Side-chain substitutions in a minibinder against a Pelagibacterales dioxygenase domain protein

The target is a prolyl 4-hydroxylase alpha subunit Fe(2+) 2OG dioxygenase domain-containing protein from Candidatus Pelagibacterales. Its sequence, which may cover only one domain, is: MKTIDNFLDQKIFNKILSVILEAKFPWNFVNGKSKLQDGDFQFTHLFVDDGGQIVSPYYKIILPILKKIDPKSTYRVKANLTTKKEINKKSLMHVDTNLENIKTAVFYCNDNNGSTLFQNGKKVTSKANRIVIFDGHQKHCGVDCTDENIRVVINFNFYEK

The starting design is a 63-residue minibinder: HLSPERKEQIKILKVQINELGARFLELERIIDATSSKEVASSAEAELDRITEQIAVLLAEKNA

The site on the target runs from a short strand (Gly52 to Ile54), through a loop (Val55 to Pro57), into a helical stretch that includes Tyr59, Lys60, Leu63 and Lys67. The binder meets it with two helices. On the first, Lys14, Ile17 and Asn18 face the target's strand, Phe24 and Leu25 lie against its helix, and Asp32 forms a salt bridge with its Lys67. On the second, Asp48 pairs with the target's Lys60, and Leu58 rests on the loop.

All structures and outcomes here come from computation, and no affinity has been measured. Each variant is built from and compared with the parent, meaning the best design up to that point. Substitutions are always in the binder.

1. Valine in place of Ile54, on the binder's second helix, is a probable impairment to binding. In the parent this isoleucine only grazes the target's own Ile54 and Ser56. Valine is shorter by one carbon, yet the variant has no reliably predicted placement on the target. Such light contacts do little to explain the loss, though the isoleucine may help support its neighbors. The parent is kept.

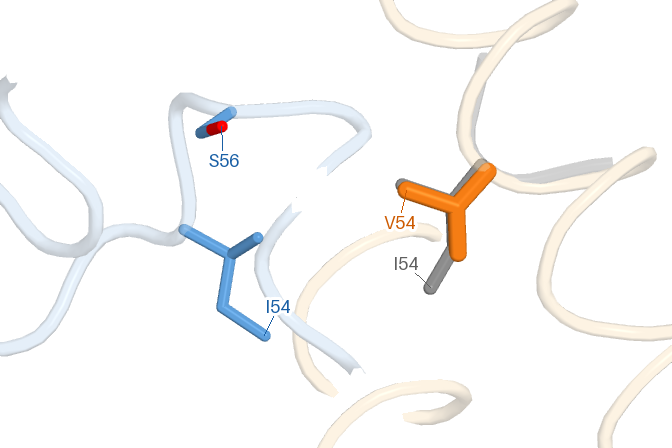
Valine in place of the binder's Ile54, near target Ile54 and Ser56, with the old side chain gray, the new one orange and target residues blue. Each close-up shows one of several predicted models, with close polar atoms joined by dashes; a bond that most other predictions lack is treated as absent in the text.

2. With valine in place of Lys14, modelled binding moves sharply downward. The parent's lysine packs against the target's Gln53 and also hydrogen-bonds to it through the binder's backbone. The variant cannot be positioned with confidence, so its contacts are unknown. Valine lacks the reach of lysine and, being branched at the beta carbon, is less comfortable in a helix. Either could matter, and the substitution is dropped.

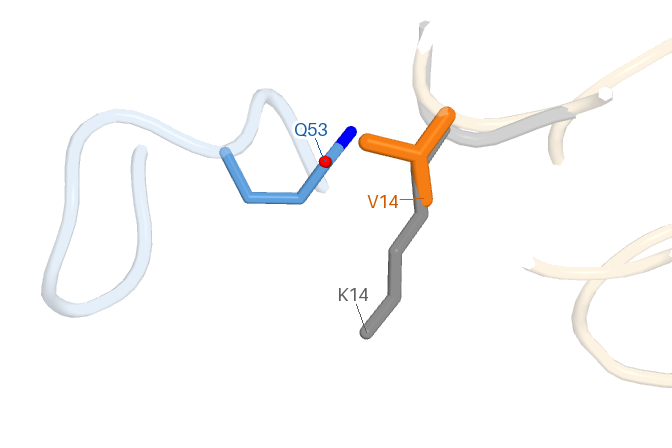
Valine in place of Lys14 beside target Gln53, with the variant laid onto the parent's pose.

3. Here glycine in place of Ser35 and serine in place of Thr51 are examined together. Predicted binding is enhanced. Position 35 sits in a binder loop and has no lasting contact with the target before or after. Position 51, on the second helix, brushes the target's Pro57 and Lys60 with either side chain. The visible gains lie elsewhere: the binder's Glu28 forms a salt bridge with the target's Lys67, and Asp32 now packs against that lysine too. The smaller residues may let the helices settle differently, but neither substitution can be credited alone. Both are carried into the new parent.

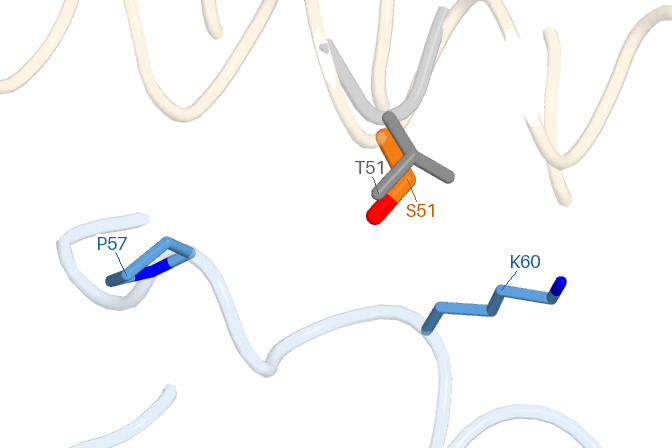
Serine in place of Thr51, with target Pro57 and Lys60.

4. Carrying proline in place of Asn18 and glutamate in place of Leu25, the binder is predicted to interact far more weakly than the parent. Asn18 had hydrogen-bonded to the target's backbone at Gly52 and Ile54, while both bonding to and packing on Gln53. Leu25 had rested on the target's Leu63. No dependable pose emerges for the variant. Proline removes the side-chain amide and tends to disrupt a helix, while glutamate brings a charge to a nonpolar contact. Their shares of the damage cannot be separated, and neither is kept.

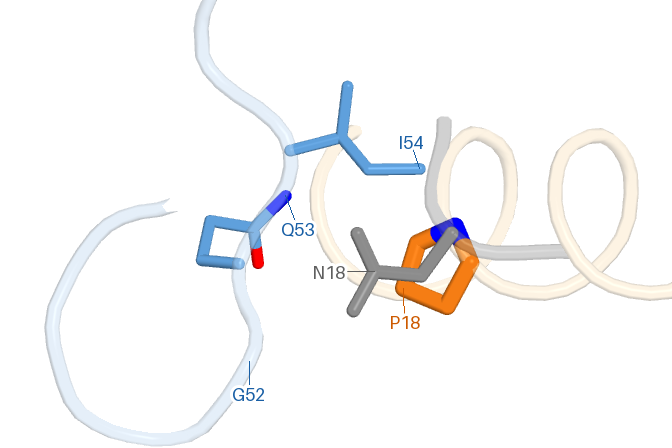
Proline in place of Asn18 near target Gly52, Gln53 and Ile54, with the variant superimposed on the parent's pose.

5. Arginine in place of Glu28 is a probable impairment, and a large one. The glutamate, on the first helix, forms a salt bridge with the target's Lys67. With arginine there, the binder's placement becomes uncertain. The likely reason is that an attractive pair gives way to neighboring positive charges. Glu28 stays.

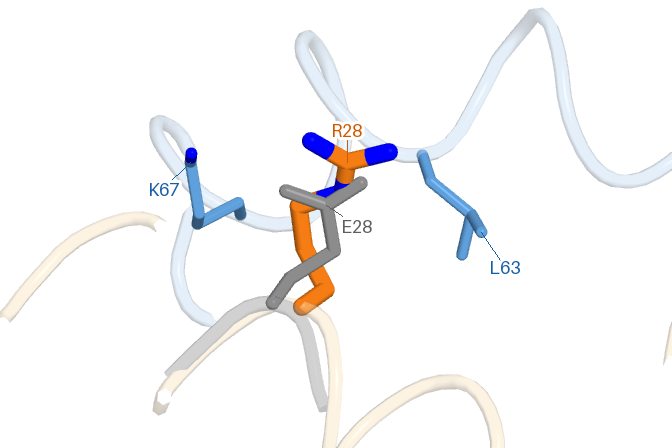
Arginine in place of Glu28 near target Leu63 and Lys67, shown on the parent's pose.

6. After tyrosine in place of Asn18 and leucine in place of Glu28, computed binding falls steeply. The binder adopts a different pose, in which Tyr18 has no consistent target contact and Leu28 packs on the target's Ile150, outside the original site. Gone are the asparagine's hydrogen bonds to the target's strand and the glutamate's salt bridge with Lys67. Losing polar contacts at both ends of the site plausibly leaves too little to hold the original orientation, though the effect of each substitution is unresolved. The parent stands.

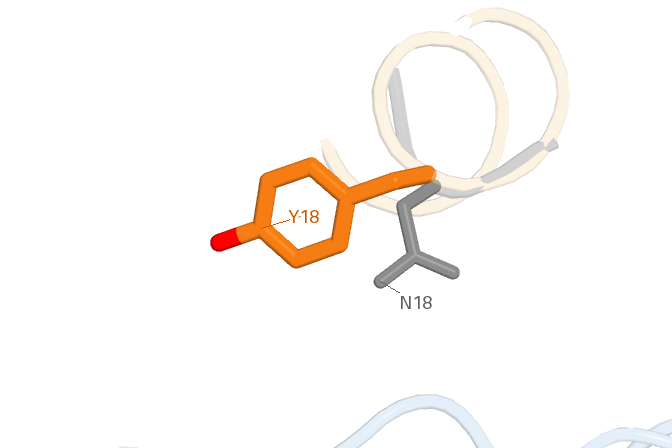
Tyrosine in place of Asn18, with the parent laid onto the variant's pose and no target residue near enough to draw.

7. Leucine in place of Asn18 is now examined alone. Predicted binding is greatly diminished, and no trustworthy pose is found. Leucine is close to asparagine in size and shape, but its side chain cannot hydrogen-bond to the target's Gly52, Gln53 or Ile54. This suggests that the strand's exposed polar groups need an amide partner, which proline and tyrosine also fail to provide. Asn18 is retained.

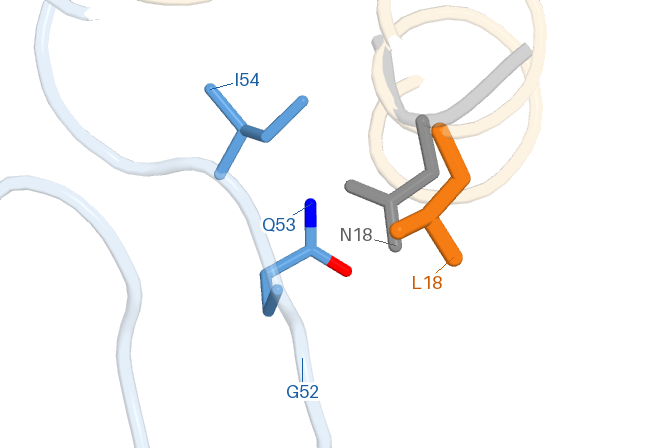
Leucine in place of Asn18, overlaid on the parent's pose beside target Gly52, Gln53 and Ile54.

8. Carrying leucine in place of Asp32, the binder forms a modelled interaction much weaker than the parent's. The aspartate both packs on the target's Lys67 and pairs with its charge. Leucine could in principle lie along the lysine's carbon chain, but it cannot make the salt bridge, and the variant has no well-defined position on the target. Together with variant 5, this points to a preference for acidic side chains around Lys67. The substitution is discarded.

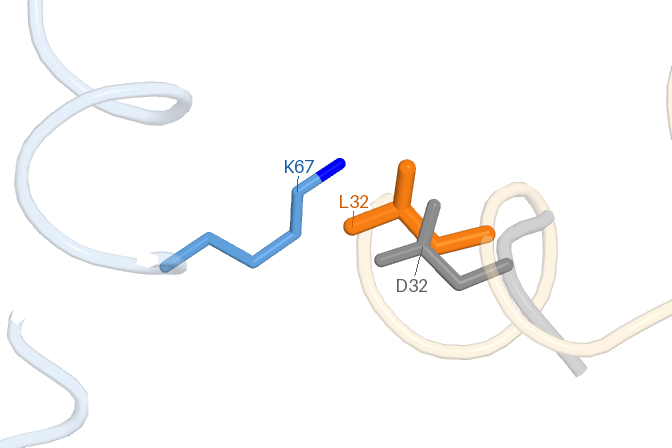
Leucine in place of Asp32 next to target Lys67, with the variant placed in the parent's pose.

9. Phenylalanine in place of Leu25 is a probable improvement. The leucine packs on the target's Leu63, and the ring keeps that contact while extending to Leu66. These leucines make a nonpolar patch on the target's helix, and covering more of it likely accounts for the gain. The binder's Asp32 stops packing on Lys67, a cost that appears to be outweighed. This variant becomes the parent.

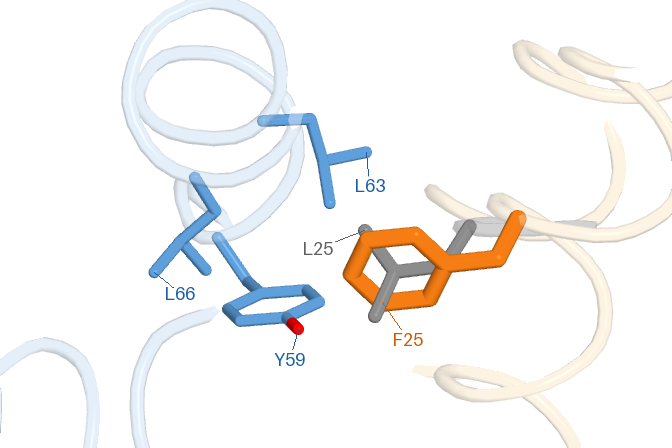
Phenylalanine in place of Leu25, with target Tyr59, Leu63 and Leu66.

10. With methionine in place of Phe24, predicted binding moves strongly upward. Methionine packs on the same target residues as the ring did: Tyr59, Lys60 and Leu63. What changes is the packing of its neighbors in the binder. Phe25 now reaches the target's Lys67, and Glu28 lies against Leu63 and Pro64. A reasonable inference is that the slimmer, flexible side chain keeps the nonpolar contact while letting the binder's first helix fit more closely against the target's. Met24 is carried forward.

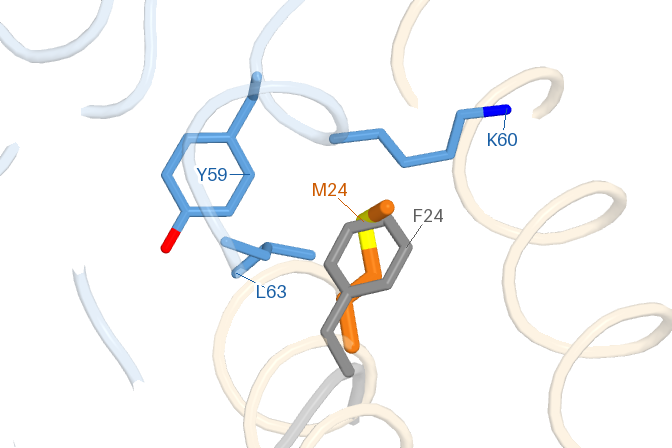
Methionine in place of Phe24, with target Tyr59, Lys60 and Leu63.

11. Here phenylalanine in place of Leu58, on the second helix, is examined. Computed binding is heavily diminished. The ring keeps leucine's contacts with the target's Val55, Ser56 and Pro57 and adds Ile54, which the binder's Asn18 now packs on as well. The binder's Arg29 gains a salt bridge with the target's Asp70 but also approaches the like charge of Lys161. Meanwhile the binder's Met24, Leu47 and Ser51 lose their packing on the target's Tyr59, Leu63 and Lys60, respectively. The bulkier residue seems to shift the binder at the expense of the central contacts. The parent is unchanged.

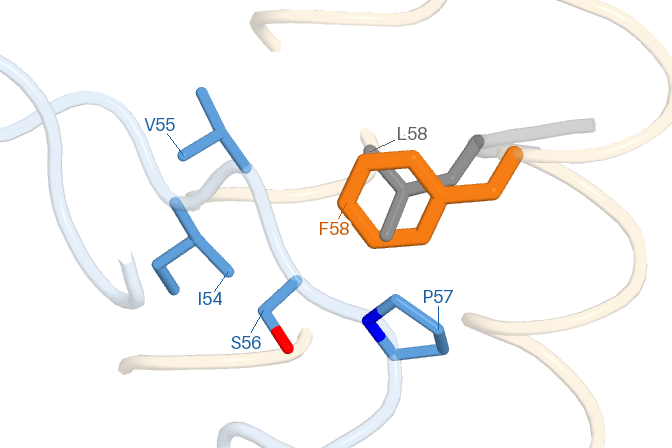
Phenylalanine in place of Leu58, with target Ile54, Val55, Ser56 and Pro57.

12. Carrying serine in place of Lys14 and glutamine in place of Ser51, the binder is expected to bind more weakly than the parent. Ser14 keeps the backbone hydrogen bond to the target's Gln53 but no longer packs on it. Gln51 packs on the target's Lys60, as the serine did, and adds a hydrogen bond to that residue's backbone. The binder's Glu44 gains a salt bridge with Lys60, while Leu47 comes away from the target's Leu63. The new polar contacts apparently do not repay the lost packing, but the result belongs to the pair. Neither substitution is adopted.

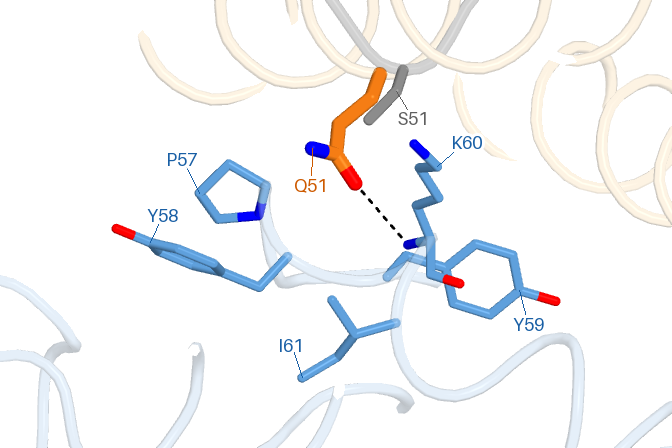
Glutamine in place of Ser51, with the target's residues from Pro57 to Ile61, including Lys60.

13. Tyrosine in place of Leu58 is a probable impairment. The tyrosine packs on the target's Val55 and Pro57 but gives up leucine's contact with Ser56. As with phenylalanine here, the binder's Met24 parts from the target's Tyr59. An aromatic ring may sit poorly on this loop and disturb the fit farther along. The parent keeps its leucine.

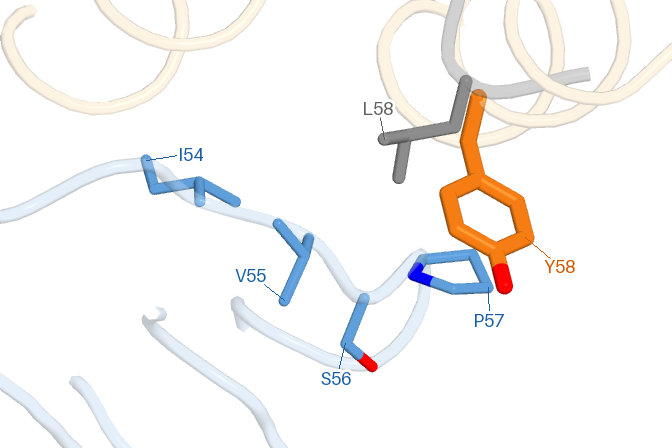
Tyrosine in place of Leu58, beside the target's segment from Ile54 to Pro57.

14. After methionine in place of Leu58, modelled binding moves downward. Methionine preserves the contacts with the target's Val55, Ser56 and Pro57 and also reaches Ile54, yet the binder's Met24 again loses Tyr59. The problem therefore extends beyond rings. Each replacement tried here is longer than leucine, and each breaks the same distant contact, suggesting that leucine's compact shape sets the spacing against the loop. The variant is set aside.

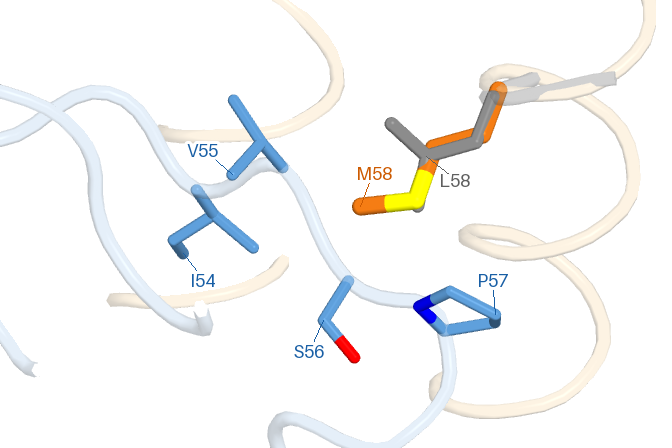
Methionine in place of Leu58, with target Ile54, Val55, Ser56 and Pro57.

15. Tyrosine in place of Lys14 is examined next. Predicted binding is severely diminished. The ring packs on the target's Gln53, but the backbone hydrogen bond made by the lysine is missing. The binder's Arg29 picks up a salt bridge with the target's Asp70, while Met24 loses contact with Tyr59. That exchange also occurs in variant 11 and may signal a similar unfavorable shift of the binder. Lys14 stays.

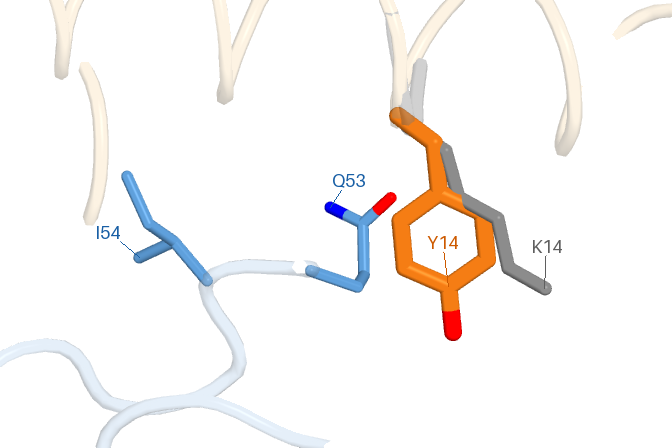
Tyrosine in place of Lys14, with target Gln53 and Ile54.

16. Carrying threonine in place of Lys14, the binder forms a computed interaction weaker than the parent's. Threonine packs on the target's Gln53 but lacks the backbone hydrogen bond. One helical turn away, the binder's Asn18 loses its hydrogen bond to the target's Gly52 and both its bond and its packing with Gln53. Of the residues tried at position 14, only lysine is seen to combine packing with the hydrogen bond, and it may also help keep Asn18 aligned with the strand. The substitution is not kept.

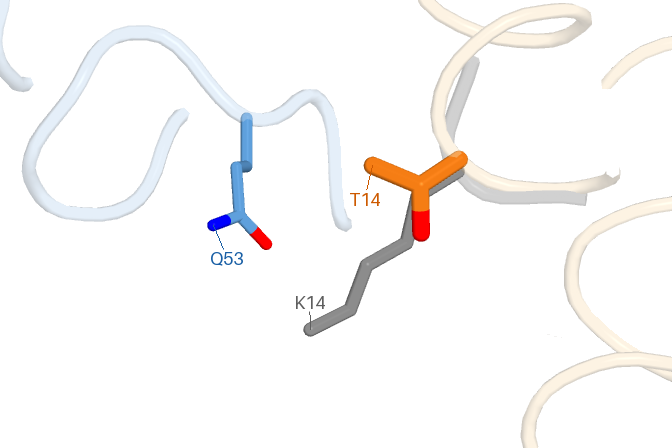
Threonine in place of Lys14, with target Gln53.

The best design overall is variant 10, which differs from the start by Met24, Phe25, Gly35 and Ser51. Its interface is modelled with confidence, and it is predicted to bind far better than the starting design. Its sequence is: HLSPERKEQIKILKVQINELGARMFELERIIDATGSKEVASSAEAELDRISEQIAVLLAEKNA

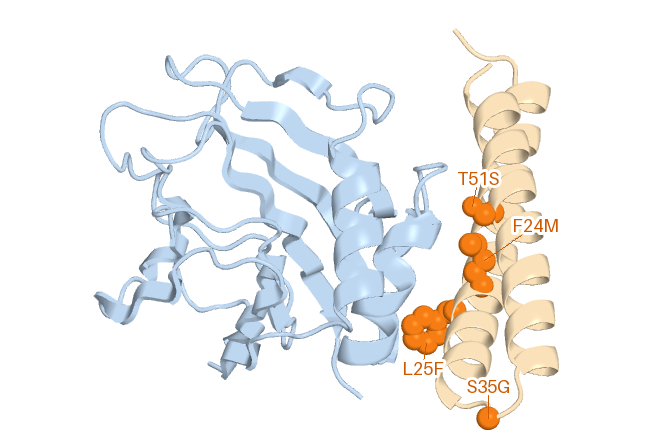
The final complex, with the target pale blue, the binder pale orange and the side chains that differ from the start as orange spheres.

At the target's strand, the predictions favor precise polar contacts. The binder's Asn18 supplies an amide to the stretch from Gly52 to Ile54, Lys14 lies against Gln53, and Ile17 packs on Ile54. On the adjoining loop, they favor leucine at binder position 58 over methionine or an aromatic ring.

Along the target's helix, they favor nonpolar side chains of the appropriate shape: flexible methionine at binder position 24 against Tyr59, Lys60 and Leu63, and phenylalanine at 25 across Leu63, Leu66 and Lys67, with the binder's Leu47 adding to the packing. The target's lysines are met by acidic residues, Glu28 and Asp32 at Lys67 and Asp48 at Lys60. Ser51 and Gly35 are supported only as a pair.

The predictions argue against replacing Lys14 or Asn18, shortening the binder's Ile54 to valine, putting a positive charge at position 28, or giving up the acid at 32. They also disfavor extra contacts at the edges of the site when these come at the cost of packing on the target's Tyr59 and Leu63.